# Substitutions in a nanobody directed at a Hyphomicrobiales transposase-like protein

The binder, a 118-residue nanobody, covered two helical stretches and their connecting loop on a transposase-like protein from Hyphomicrobiales. This surface combined aromatic and aliphatic side chains with serines and several positive charges.

Target sequence, possibly one domain of the protein: MLHGAFYRNVFSHVPSTRVREVSHMLKAIHAQESRAAADEKARTVIADLRASRMAKAAHLVEQAVHETLACYTFRTIRSSAS

Starting nanobody: QVQLQESGGGLVQPGGSLRLSCAASGSTFSIIYWGWYRQVPGKERELVATINSDDLTKFADSARGRFTISRGNAKNTVYLQMNNLKPEDTAVYYCWSLYLSGTLEETWGQGTQVTVSS

Predicted complex (target, then binder):
């Protein structure tokens, strides 16, 4: 599960003019309906952040992918609908 | 949902000062980032100042050295102190916030008019 400390750390490495853009990227990861879709979206976001010279933000997202996506594992188990 | 309410706008002479306030309200939320934007009719909103949860502040070039941004003690209020105001600062000023309420969300205030008349 994503928590405030993760978000605060990521945004401390994002230029203020890019904060809204990055917030939309991060929200898109959370909006996915499955672990696989979220993982694929996260890879795209990481690549986009690197291409935009926000390497530290990208690194933080990459490090958090395992922790971030653990909640999808529980959600997938609960729903068993996939 | 977080709602933002700005106050403190008004008419001021060049060289004067105004302090804008923005209060956030709503159920269970955590503010990650605050921003002040401004908009002149016919133009896009432009960033003026930001403050993050560690009190790191950033300013547009047009505001640097004249404006300061701070958070209130309760963490749900942000202020923009505007000094040495110029006619070019005339705009509607919008409070913006990035917050966490289960998910990451953004919200805007309704705006407050600042008019600097020569």
């Amino acid at each position: 599960m994503l928590h405030g400390a993760f978000y605060r750390n990521v945004f401390s490495h994002v230029p203020s003019t890019r904060v809204r853009e990055v917030s939309h990227m991060l929200k898109a990861i959370h909006a996915q309906e499955s672990r696989a879709a979220a993982d694929e979206k996260a890879r795209t976001v990481i690549a986009d952040l690197r291409a935009s010279r926000m390497a530290k933000a990208a690194h933080l997202v990459e490090q958090a992918v395992h922790e971030t996506l653990a909640c999808y594992t529980f959600r997938t188990i609960r729903s068993s609908a996939s | 949902q977080v709602q933002l309410q700005e106050s403190g706008g008004g008419l001021v002479q060049p060289g004067g000062s105004l302090r804008l306030s923005c209060a956030a309200s709503g159920s269970t939320f955590s503010i990650i980032y605050w921003g002040w934007y401004r908009q002149v009719p016919g133009k896009e909103r432009e960033l003026v100042a930001t403050i993050n949860s560690d009190d790191l502040t950033k300013f547009a070039d047009s505001a640097r050295g004249r404006f300061t941004i701070s958070r209130g003690n309760a963490k749900n209020t942000v202020y923009l102190q505007m000094n040495n105001l110029k006619p070019e600062d005339t705009a509607v000023y919008y409070c913006w916030s990035l917050y966490l309420s289960g998910t990451l969300e953004e919200t805007w205030g309704q705006g407050t008019q600042v008019t600097v008349s020569s």

Residues are numbered sequentially along each chain, without an antibody numbering scheme. All structures and effects on binding described here were computed, and none was measured in a laboratory.

Target Y7, R8 and F11 lay in the first helical stretch, V14 to T17 in the loop, and V19, R20, S23 and K27 in the second. The nanobody's CDR1 and CDR3 met the helices, while CDR2 met the loop. Each mutant was made from, and compared with, the working design, meaning the best design up to that point.

## I32V, L100F, T103I and L104K

Binder I32 lay against target Y7 and R8, L100 against H3 and Y7, and L104 against Y7, F11 and S23; T103 had no steady partner. Predicted binding was greatly reduced, and the mutant could not be placed reliably. A lysine charge beside aromatic rings was a plausible cause, although no substitution was isolated.

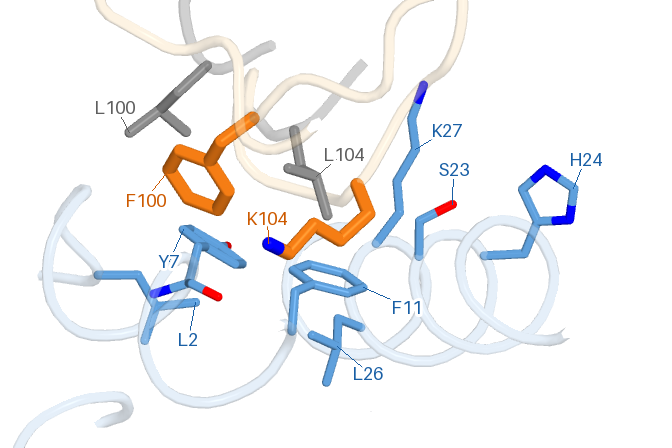
L104K and L100F overlaid on the working design's pose near target Y7, F11 and S23, with old side chains gray, new ones orange and target residues blue. The close-ups each come from a single predicted structure, whose polar contacts are dashed; the text goes by what most predictions agree on, which may be fewer bonds.

## W96Y and L104I

In CDR3, W96 touched target V19 and R20, and L104 touched target Y7, F11 and S23. The mutant was inferior by the score. Y96 retained only R20, while I104 exchanged S23 for K27. The smaller ring may have left V19 less covered, but the branched isoleucine could also have contributed.

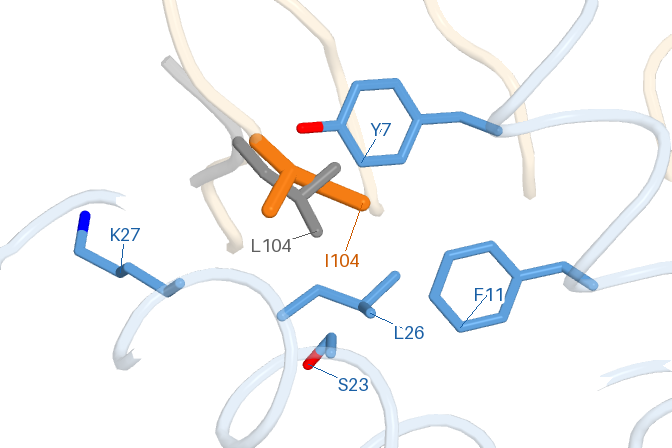
L104I among target Y7, F11, S23, L26 and K27.

## Y33F and E105I

Y33 in CDR1 rested on target F11 and V19, and E105 in CDR3 formed a salt bridge with target K27. Together the substitutions were predicted to weaken binding severely. No dependable pose emerged, so the cost of removing the hydroxyl could not be separated from that of removing the charge.

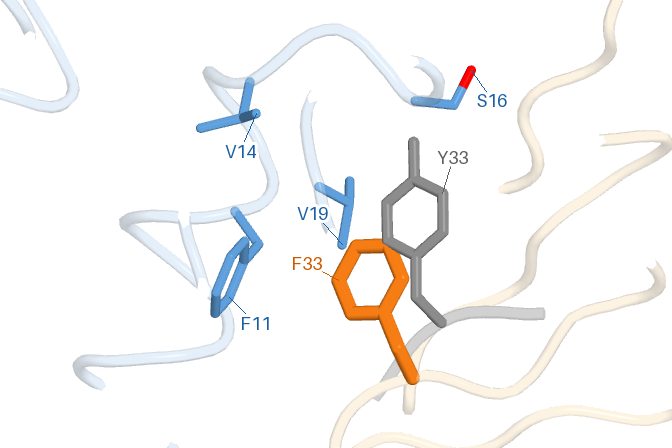
Y33F near target F11, V14, S16 and V19.

## T57P and L104P

T57 in CDR2 made no consistent contact, whereas L104 sat against target Y7, F11 and S23. Predicted binding improved, and both prolines entered the working design.

P104 kept the leucine's partners and added target K27, while P57 stayed off the interface. Binder Y33 gained a hydrogen bond to the target F11 backbone, I32 reached F11 and T103 reached K27, although L100 lost H3. Proline restricts the backbone and may have held CDR3 in a suitable shape, but an indirect contribution from P57 remained possible.

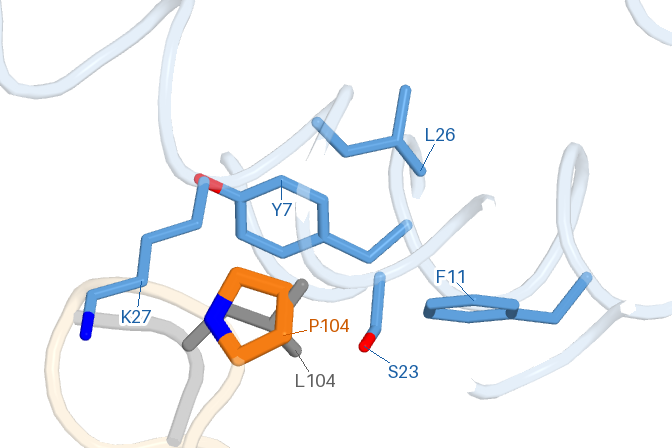
L104P among target Y7, F11, S23, L26 and K27.

## L98I and L100G

These CDR3 leucines covered the target helices, L98 at F11 and S23 and L100 at Y7 and R8. The mutant was far inferior by the score, and its placement was uncertain. Glycine removed a nonpolar side chain and may have loosened the loop, while isoleucine's branch near the backbone may have fitted poorly.

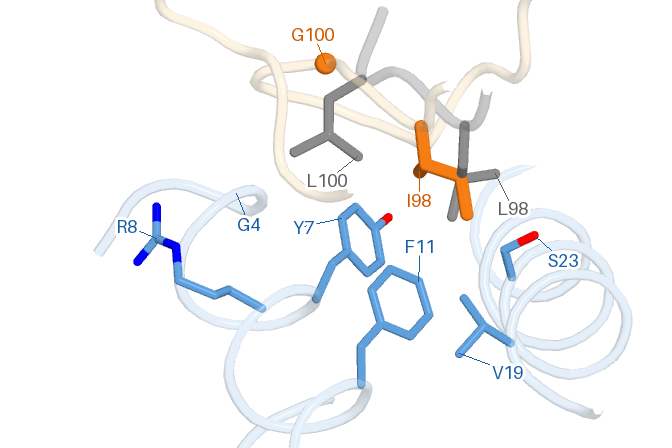
L98I and L100G facing target Y7, R8, F11 and S23.

## L98K

Binder L98, in contact with target F11 and S23, was replaced alone by lysine. Predicted binding fell sharply. No reliable complex was obtained, but the likely difficulty was burying a charge beside F11, on a surface already carrying the positive R20.

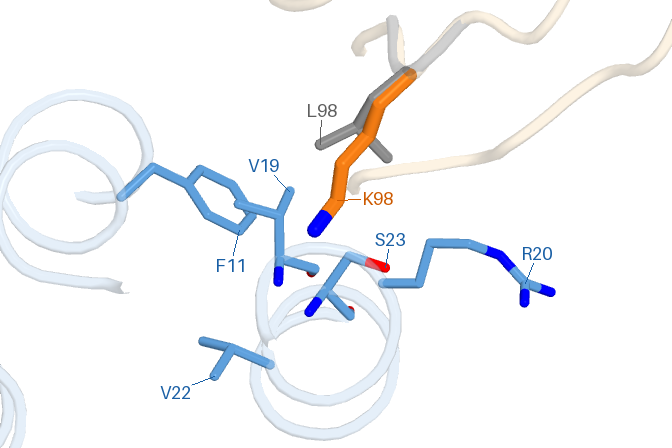
L98K overlaid on the working design's pose near target F11, V19, R20 and S23.

## E106Q

E106 in CDR3 made a salt bridge with target R20 and a hydrogen bond to target H24. Its neutral counterpart, glutamine, was predicted to weaken binding greatly.

Q106 kept the H24 bond, touched R20 and S23, and hydrogen-bonded to the R20 backbone, but the salt bridge was gone. Binder Y33 also lost its hold on target F11. Because glutamine and glutamate are similar in size, the result suggested that the charge mattered more than the added contacts.

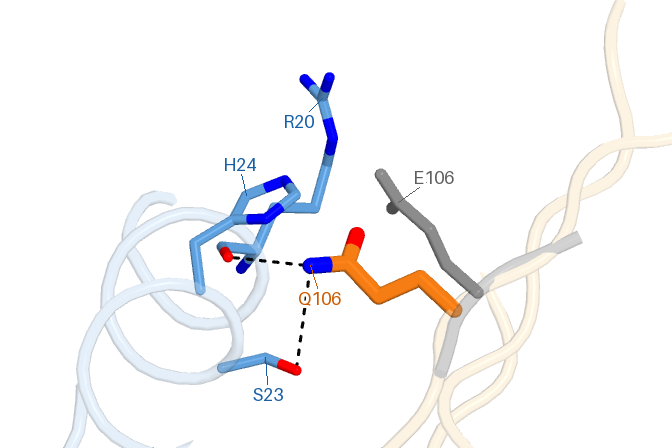
E106Q beside target R20, S23 and H24.

## K58F

K58 in CDR2 lay against S16 of the target loop. The phenylalanine mutant was superior by the score and became the working design. F58 covered both S16 and T17, although binder Y33 lost its contacts with target F11. The ring probably offered the loop a broader surface, and removing a positive charge may also have suited this basic site.

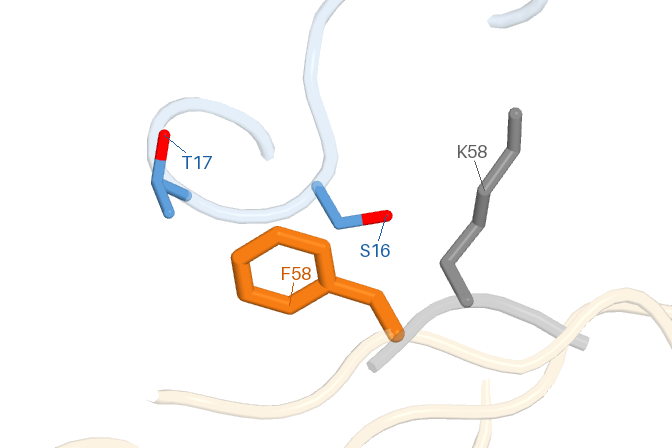
K58F beside target S16 and T17.

## I32L

I32 in CDR1, then touching target F11, was exchanged for its isomer. Predicted binding was essentially unchanged, and I32 was retained. L32 reached target R8 as well as F11, and binder Y33 regained its F11 contacts. These additions brought no evident benefit, and either aliphatic shape appeared acceptable.

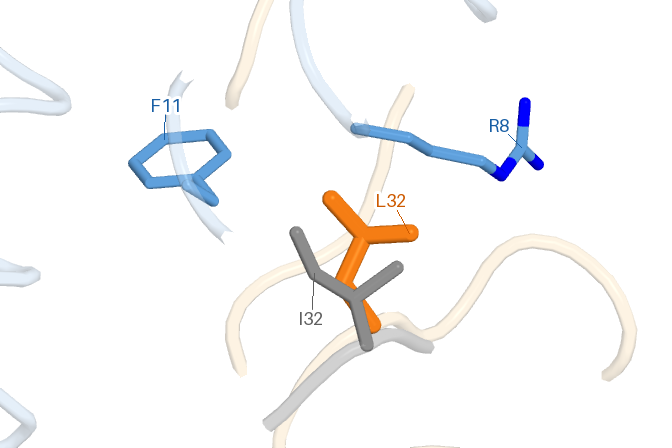
I32L beside target R8 and F11.

## S30G, I32T, F58V and G102D

Binder I32 touched target F11, and F58 covered target S16 and T17. S30 had no regular partner, and G102 only grazed target H3 and Y7. This combination greatly reduced predicted binding.

Neither G30 nor T32 held a steady contact, V58 kept only S16, and D102 merely brushed the target's N-terminal end. The salt bridge from binder E105 to target K27 also disappeared. Reduced nonpolar coverage at positions 32 and 58 was one plausible explanation.

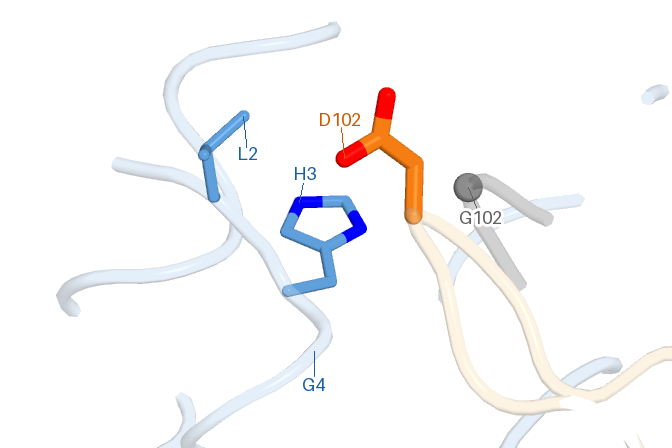
G102D near target L2, H3 and G4.

## Y33F, N52T, F58R and P104L

On the target, Y33 contacted V19, F58 contacted S16 and T17, and P104 contacted Y7, F11, S23 and K27; binder N52 had no stable contact. By the score, the mutant was far inferior.

F33 added target F11, R58 lost T17 but bonded to the backbone of target S12 and V14, and L104 traded K27 for L26. T52 remained unengaged. The contacts did not explain so large a decline, though lost proline rigidity or renewed positive charge at position 58 may have contributed.

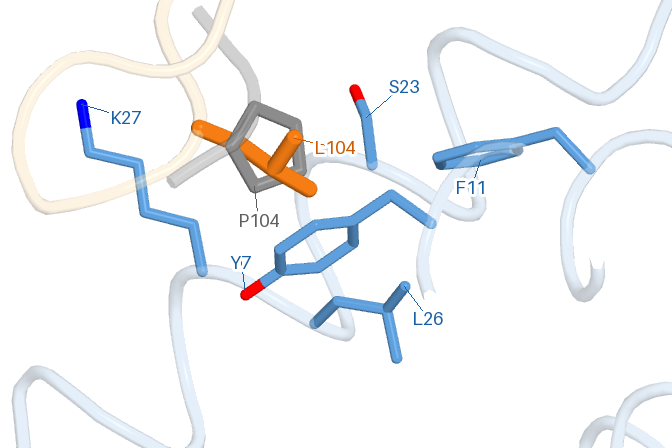
P104L among target Y7, F11, S23, L26 and K27.

## T103V

T103 in CDR3 lay against target Y7 and K27. Valine left predicted binding about the same and was not adopted at this step. V103 touched target K27 and S80. Since valine resembles threonine with a methyl in place of the hydroxyl, that hydroxyl seemed dispensable.

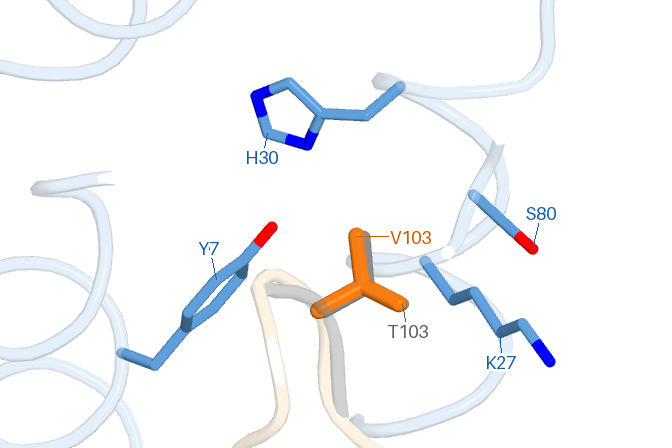
T103V near target Y7, K27, H30 and S80.

## F58L, L98Y, L100G and T103L

Binder F58 covered target S16 and T17. Along the target helices, L98 met F11 and S23, L100 met Y7 and R8, and T103 met Y7 and K27. A large loss of binding was predicted, with no trustworthy pose. Glycine at position 100 was again a candidate cause, as were a buried hydroxyl at 98 and removal of the ring at 58.

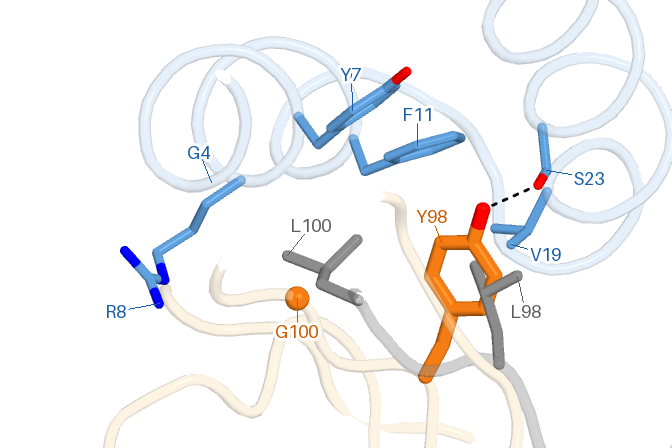
L98Y and L100G facing target Y7, R8, F11 and S23.

## Y33K and F58K

Lysines replaced binder Y33, which touched target V19, and F58, which touched target S16 and T17. Predicted binding was much reduced, and the complex was poorly defined. F58K reversed an earlier gain, while Y33K probably brought a charge against nonpolar V19.

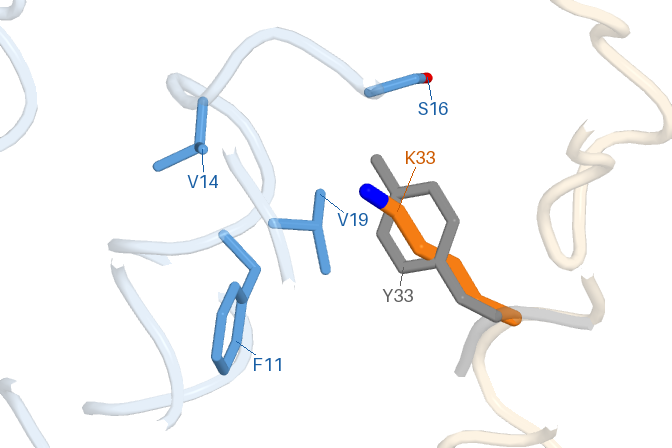
Y33K overlaid on the working design's pose near target F11, V14, S16 and V19.

## Y33H and E106D

Binder Y33 rested on target V19, while E106 engaged target R20 and H24. The pair proved far inferior by the score.

H33 kept V19 and D106 kept the H24 hydrogen bond, but the R20 salt bridge was lost. The pose shifted, and binder P104 parted from target S23 and K27. Aspartate, one methylene shorter than glutamate, may have had the charge without the reach, although the histidine could have shared responsibility.

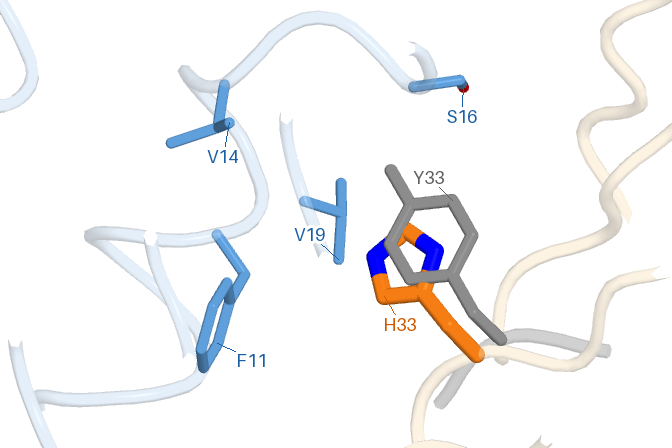
Y33H near target F11, V14, S16 and V19.

## E106K

This substitution reversed the charge of binder E106, the partner of target R20 and H24. It was predicted to weaken binding drastically, and no binding mode could be assigned with confidence. Attraction to R20 had presumably become repulsion, consistent with the need for charge inferred from E106Q.

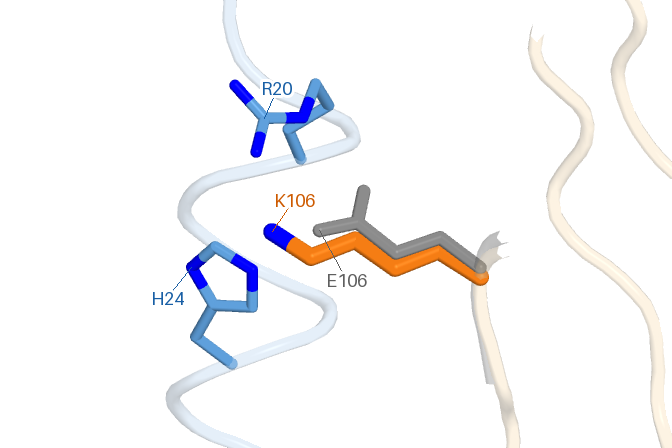
E106K overlaid on the working design's pose beside target R20 and H24.

## L56N, L98F, L100V and T103V

L56 in CDR2 had no persistent contact. In CDR3, L98 touched target F11 and S23, L100 touched Y7 and R8, and T103 touched Y7 and K27. The combination was predicted to strengthen binding, and all four substitutions were kept.

F98 added target V19 and V100 added target G4, while V103 kept only Y7 and N56 remained unengaged. Binder Y33 gained hydrogen bonds to the backbone of target V14 and S16, although F58 lost S16. The phenylalanine at 98 may have filled the space between the helices more fully, but no single substitution could be credited.

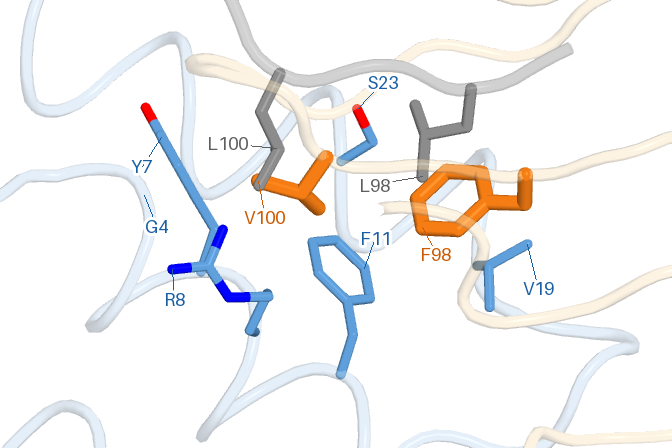
L100V and L98F facing target G4, Y7, R8, F11, V19 and S23.

## L56N, T57P, K58F, L98F, L100V, T103V and L104P together

The best design overall carried these seven substitutions. It was far superior to the starting nanobody by the score, and its interface was predicted with confidence.

Final nanobody: QVQLQESGGGLVQPGGSLRLSCAASGSTFSIIYWGWYRQVPGKERELVATINSDDNPFFADSARGRFTISRGNAKNTVYLQMNNLKPEDTAVYYCWSFYVSGVPEETWGQGTQVTVSS

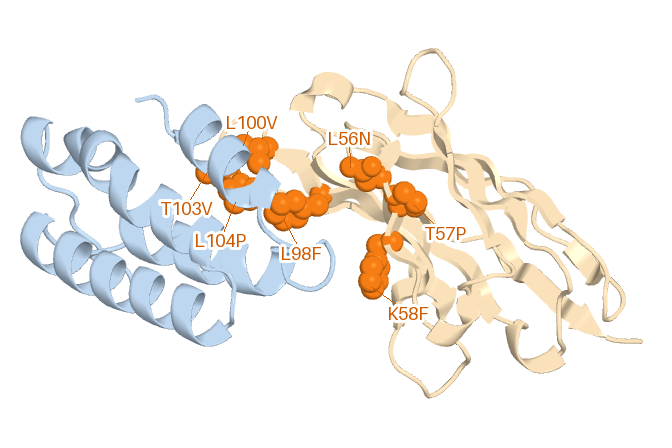
The whole final complex, with the target pale blue, the binder pale orange and side chains differing from the start as orange spheres.

The predictions favored a nonpolar binder surface across the target helices. F98 spanned target F11, V19 and S23, flanked by W96 on V19 and by the aliphatic I32 and V100 along the first helix. Proline at 104, introduced together with P57, fitted against target Y7, F11, S23 and K27. At the target loop, the favored design used phenylalanine at 58 against T17, with hydrogen bonds from Y33 to the backbone and from T50 to S16. The clearest polar preference was for glutamate at 106, whose charge and length appeared suited to target R20.

Leucine at binder position 32 and valine at 103 were tolerated. The predictions argued most directly against lysine at 98 and against neutralizing or reversing the charge at 106, and they preferred phenylalanine to lysine at 58. Glycine at 100 and replacements of Y33 or W96 appeared only in inferior mutants, but always alongside other substitutions, so the case for avoiding them was less certain.